The target was an acyl-CoA thioesterase from a Myxococcales bacterium.

Target sequence: MPFVHPMQVRFADTDAQGHMYFANYLTFCDEALAAYMRHIGVPWQALVESGVDMFYRGAKCDYRGSATFEETVSIETRISRIGESSVTSSYVMRDAAGEVLAEAELTSVCVDPKTRQKVRVPDALRDAVAGFEGTP

Starting minibinder: SSRRETQQALLEMFLDILIRVNSGEIKTPEEVRAAFQEMFFRAFGLDPSSPLYQRAEEELEDFIRFVFRRR

Co-folded model of the target and the binder:
């Protein structure tokens, strides 16, 4: 079963015509990833406490349509690949009718927050993802 | 069609800025605005006086608030 995170489009997320701002697609993906991490038992606080920070290294998004004020969108979220120091998360955002609004792929790198040098993806995250996704 | 292509290009500019702020290459809202103006000109050939830029600037300001928030 894929992880799906619902989010309501709030007034503050929309322009004067009631359409969701483009940048909020990224904000919604970021929130969906946080919810995913909690769901698999590795919330962001646990990673921070382990001394690991993550920074976006790459991103791509395919915009197809817009959501409107008070609409609930669904964000299918998975960690699709884990490298030595990198984590790739994939998203499919749908409107209430099930039509794809956007697809995104964000790649992050794990670093030591003091030196900014790459570090290995923590085993706790790697194991939790493997347990939830099988073999990303 | 061209509307979707324009929206796609704007989103890609926001993604580029997100990466550059996260890496530390861009550090301030003012640097974000300058980078956006440069990328916008490269993509569309339009300067800040254009209606398209002025409309996108509303989204840019919301995006700046997002980018500089902390987790």
């Amino acid at each position: 079963m894929p992880f799906v995170h619902p989010m309501q489009v709030r007034f503050a997320d929309t322009d004067a015509q009631g359409h969701m701002y483009f940048a909020n697609y990224l904000t919604f993906c970021d929130e969906a990833l946080a919810a995913y991490m909690r769901h698999i038992g590795v919330p962001w606080q646990a990673l921070v406490e382990s001394g690991v920070d993550m920074f976006y290294r790459g991103a791509k998004c395919d915009y197809r349509g817009s959501a409107t004020f008070e609409e609930t969108v669904s964000i299918e979220t998975r960690i699709s690949r884990i490298g030595e120091s990198s984590v790739t998360s994939s998203y499919v955002m749908r409107d209430a009718a099930g039509e794809v609004l956007a697809e995104a792929e964000l790649t992050s790198v794990c670093v030591d927050p003091k030196t900014r040098q790459k570090v290995r993806v923590p085993d706790a995250l790697r194991d939790a993802v493997a347990g939830f996704e099988g073999t990303p | 069609s061209s509307r979707r292509e324009t929206q796609q290009a704007l989103l890609e500019m926001f993604l580029d800025i997100l990466i550059r702020v996260n890496s530390g290459e861009i550090k301030t809202p003012e640097e974000v605005r300058a980078a956006f103006q440069e990328m916008f000109f490269r993509a569309f050939g339009l300067d800040p006086s254009s209606p398209l830029y002025q409309r996108a600037e509303e989204e840019l300001e919301d995006f700046i608030r997002f980018v500089f928030r902390r987790r």

All structures and binding outcomes here were predicted by a model, and none was measured.

The first trial, N22M in the binder's first helix, ranked worse than the starting design. Asparagine had rested against the target's F55 and Y56 and made a backbone hydrogen bond with target R116. Methionine is longer and has no amide, which may have suited this spot poorly, but the variant could not be placed with confidence.

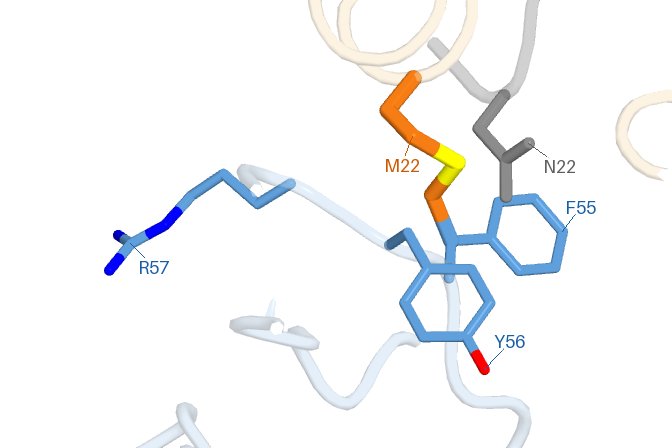
N22M beside target F55, Y56 and R57, with the old side chain gray, the new one orange and target residues blue. The close-ups each come from a single predicted structure, whose polar contacts are dashed; some don't hold up in repeat predictions, and the text doesn't count them.

R4K, near the start of the same helix, left the ranking about where it was. Arginine had only grazed the target's R64, so there was probably little to lose, although the lysine variant's pose was uncertain.

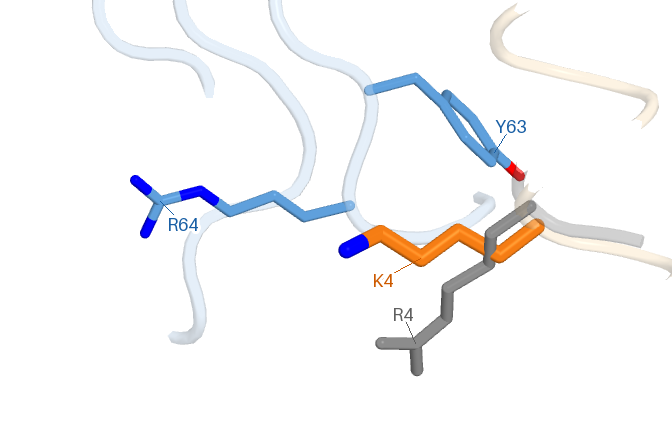
R4K with target Y63 and R64.

R69K, in the binder's tail, also ranked about level. Arginine had formed a salt bridge with the target's D30. Lysine kept the positive charge, but without a reliable pose it was unclear whether the bridge survived.

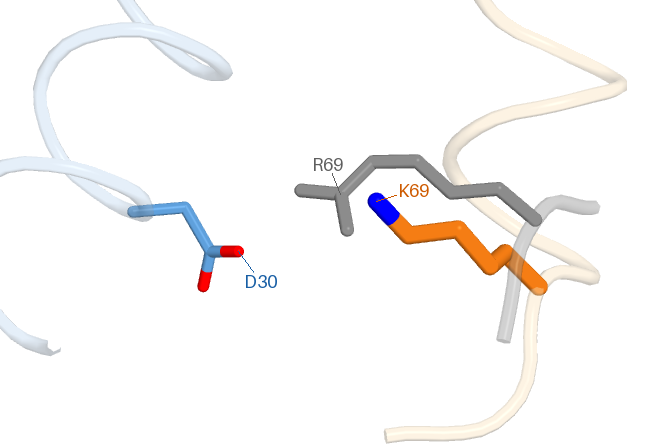
R69K with target D30.

Back in the first helix, Q8I underperformed in silico. Glutamine had hydrogen-bonded to the backbone of the target's C61 and Y63, along a strand. An isoleucine side chain cannot make such bonds, a likely reason for the drop, though no trustworthy pose emerged.

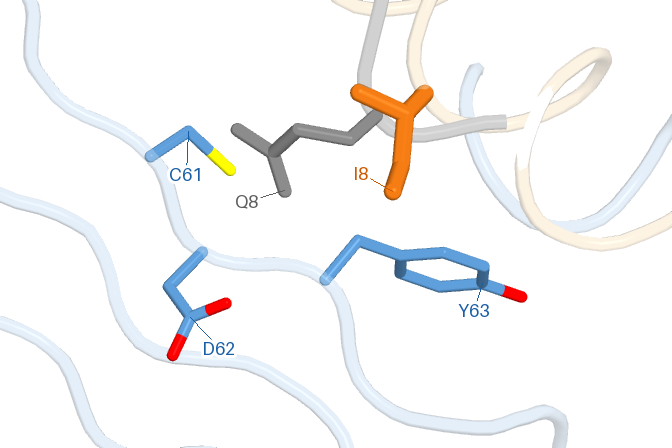
Q8I with target C61, D62 and Y63.

At the binder's C-terminus, R71M made little difference to the ranking. Arginine had paired with the target's D30, leaned on W44 and hydrogen-bonded to Y56, whereas methionine found no steady partner. Meanwhile, binder F66 gained contact with target L26, which may have offset the loss.

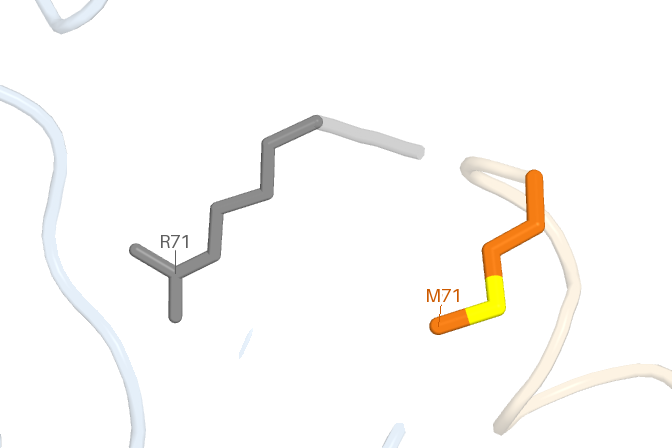
R71M, with the old binder laid onto the new pose and no target residue near enough to draw.

E59A, in the third helix, performed much like the starting design, which remained the current lead. Glutamate had touched the target's Y21 and F22 and hydrogen-bonded to the F22 backbone. Alanine kept only the Y21 contact, suggesting that the bond was dispensable in this design.

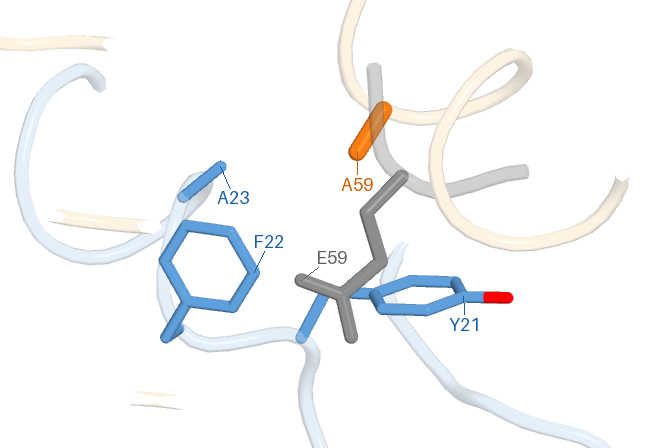
E59A with target Y21, F22 and A23.

The next substitution, L15D in the first helix, ranked worse. Leucine had lain against the target's L26 and the strand residues A59, K60 and C61. The variant's placement was uncertain, but burying a carboxylate against this largely nonpolar surface would be expected to be costly.

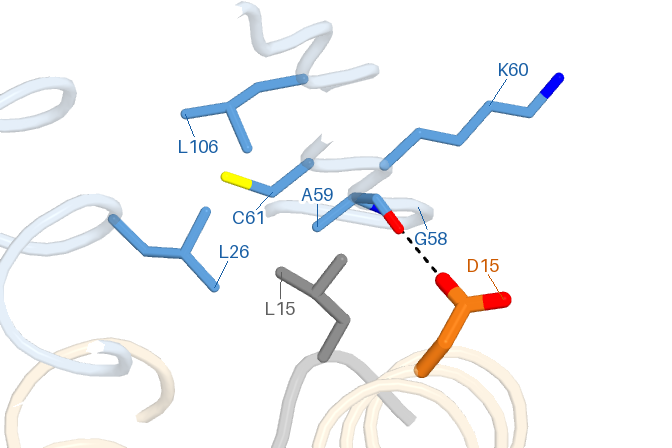
L15D with target L26, G58, A59, K60, C61 and L106.

One helical turn along, I19R underperformed as well. Isoleucine had covered the target's R57 and G58. A long, positive side chain may have been hard to fit so close to the strand and to another arginine, though the model settled on no dependable pose.

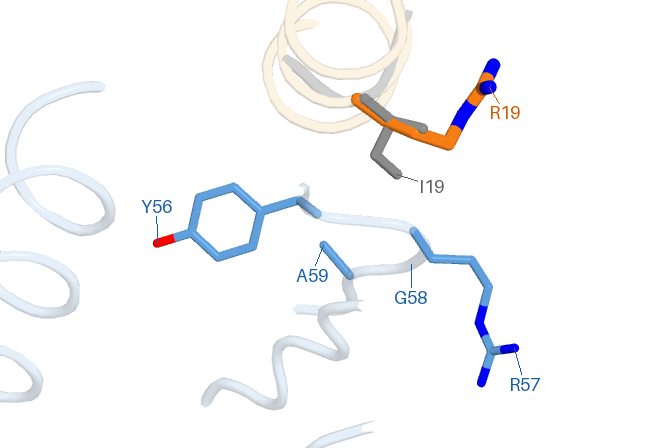
I19R laid onto the earlier design's pose, with target Y56, R57, G58 and A59.

Q7N, also in the first helix, ranked far better and became the current lead. Like glutamine, asparagine nestled against the target's F22 and Y63 and hydrogen-bonded to Y63. The gains came elsewhere: binder Q8 and L11 now packed against target Y63, and binder I19 reached target A59. Shortening the side chain by one carbon may have let the helix sit closer while preserving the amide's bond.

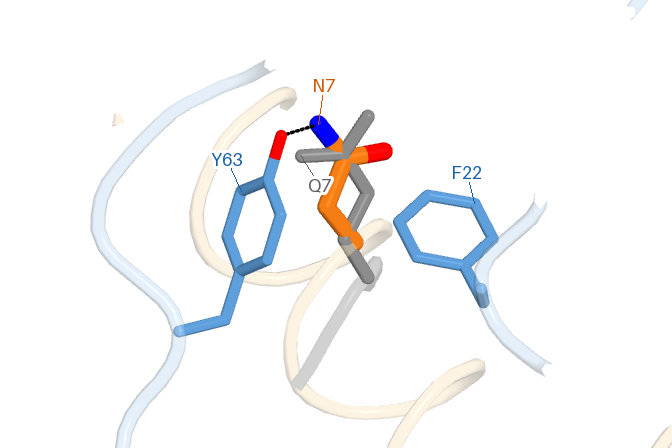
Q7N with target F22 and Y63.

Made on that new lead, L11N ranked far worse. This first-helix leucine had sat among the target's F22, L26, C61 and Y63. Asparagine is similar in size but polar, and probably could not repay the cost of shedding water in such a hydrophobic patch. Its pose remained unresolved.

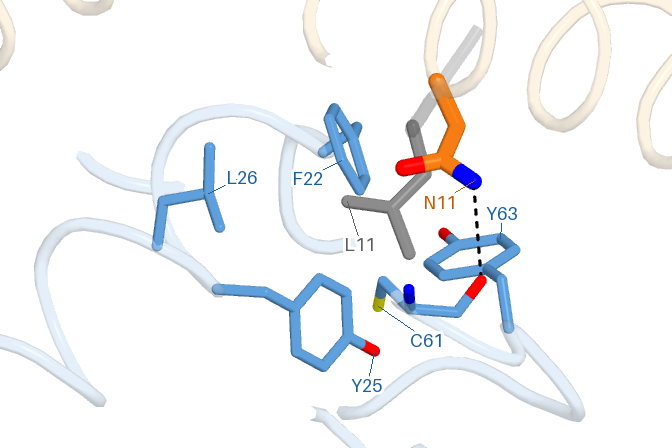
L11N with target F22, Y25, L26, C61 and Y63.

In the third helix, F66W outperformed the current lead in silico and replaced it, carrying N7 forward. Tryptophan lay against the same target helix residues as phenylalanine, T27 and D30, and its broader ring may have covered them more fully. Farther away, binder N22 gained a backbone hydrogen bond with target R57.

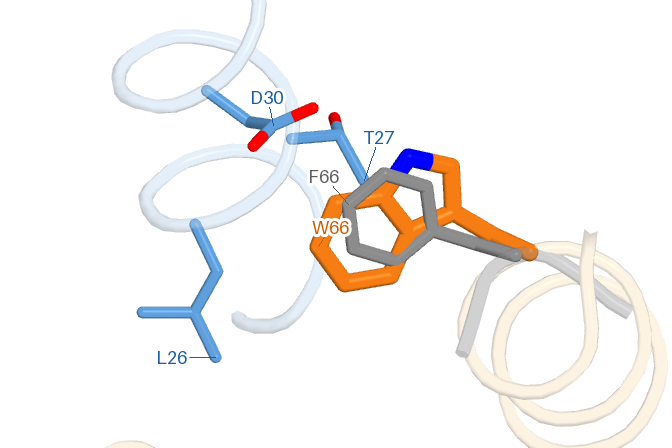
F66W with target L26, T27 and D30.

The trial of R71V, at the end of the tail, ranked far worse. Arginine's salt bridge to the target's D30 and its contact with W44 vanished, and valine held on to nothing consistently. Binder L15 picked up target K60, but binder I19 lost target A59, and the new bond between binder N22 and target R57 disappeared. Methionine had been tolerated here earlier, so lost charge alone seemed an incomplete explanation. Valine's short, branched shape or the changed background may have mattered.

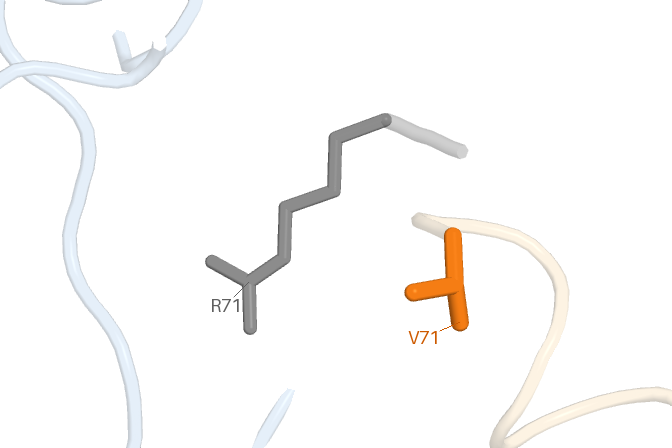
R71V, with the old binder laid onto the new pose and no target residue within drawing range.

With F14M, in the first helix, the design underperformed by a wide margin. Methionine still touched the target's F22 and A23, as phenylalanine had. However, binder I19 lost target Y56, and binder F63 lost target A23 and L26. The rigid ring may have braced its neighbors in both helices in a way that a flexible chain could not.

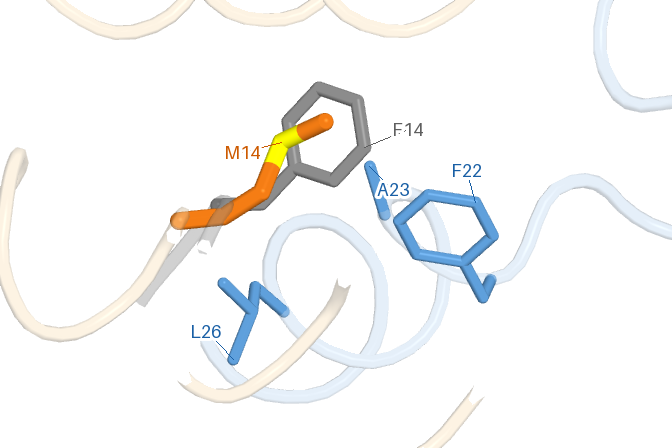
F14M with target F22, A23 and L26.

E59K, in the third helix, ranked below the current lead. Glutamate had been accepting hydrogen bonds from the backbone of the target's F22 and A23. Lysine kept the contact with target Y21 but lost those bonds, and binder F63 slipped off target A23. Since alanine had been harmless in the starting design, the trouble may have been lysine's bulk or its positive charge near backbone NH groups at the start of a target helix.

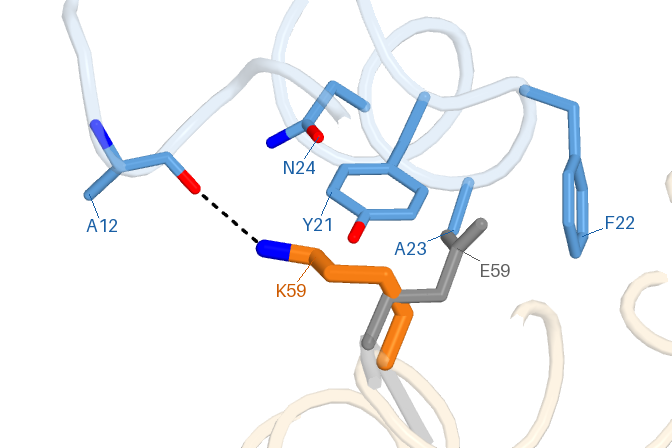
E59K with target A12, Y21, F22, A23 and N24.

W66L, in the same helix, ranked far worse. Tryptophan had spanned the target's T27 and D30, and the leucine variant gave no convincing pose. The order of tryptophan, then phenylalanine, then leucine suggested that this position rewarded a broad aromatic face more than hydrophobicity alone.

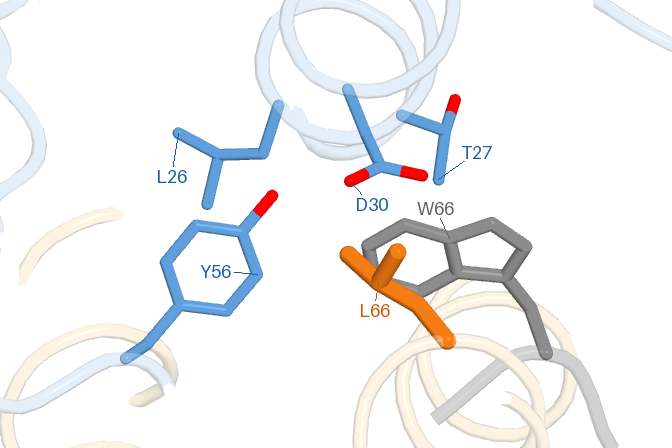
W66L with target L26, T27, D30 and Y56.

L15A, in the first helix, ranked better and took over as the current lead. Leucine had touched the target's L26, A59 and C61, while alanine reached only L26, so the contacts did not explain the gain. Alanine favors helices and may have eased crowding against the strand, without introducing a charge as aspartate had.

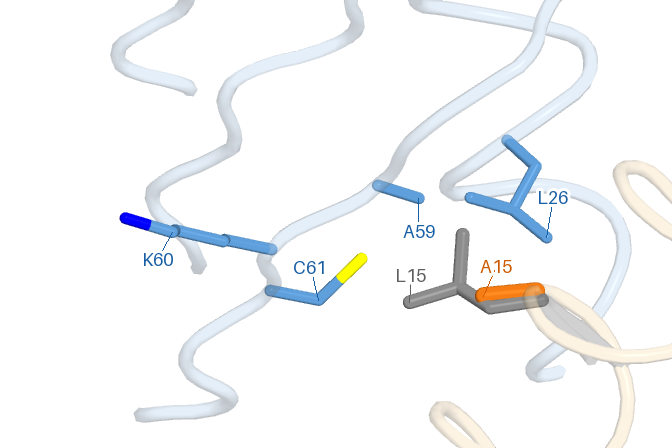
L15A with target L26, A59, K60 and C61.

That design, combining Q7N, F66W and L15A, was the best overall. It ranked far better than the start, and its interface was predicted with confidence.

Final sequence: SSRRETNQALLEMFADILIRVNSGEIKTPEEVRAAFQEMFFRAFGLDPSSPLYQRAEEELEDFIRWVFRRR

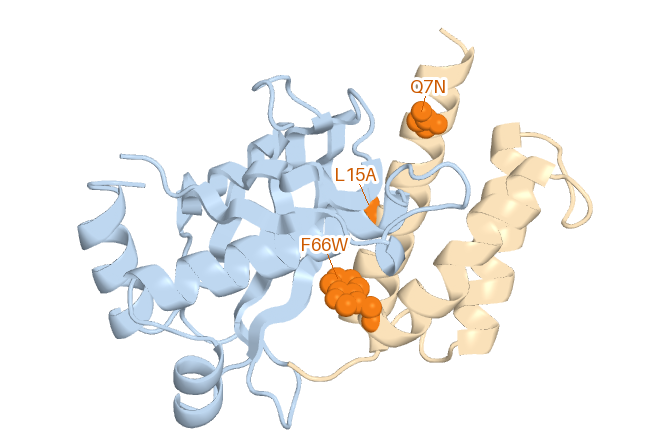
The whole final complex, with the target pale blue, the binder pale orange and side chains that differ from the start as orange spheres.

The predictions favored a binder with a nonpolar center facing the target's F22, A23, L26, C61 and Y63. That meant leucine at binder position 11, an aromatic ring at 14 and a small, uncharged side chain at 15, with isoleucine at 19 lying along the target's strand. Around this center they favored amides: a short asparagine at 7 for target Y63, glutamine at 8 for the strand's backbone, and asparagine at 22 beside target F55 and Y56. On the third helix, tryptophan at 66 did best over target T27 and D30. In the tail, arginines at 69 and 71 paired with that aspartate, though lysine at 69 and methionine at 71 were each tolerated in the starting design.

The modelled results argued against polar or charged replacements at binder positions 11, 15 and 19, and against trading the amides at 8 and 22 for hydrophobic groups. They also disfavored giving up the rings at 14 and 66, or placing lysine at 59 or valine at 71.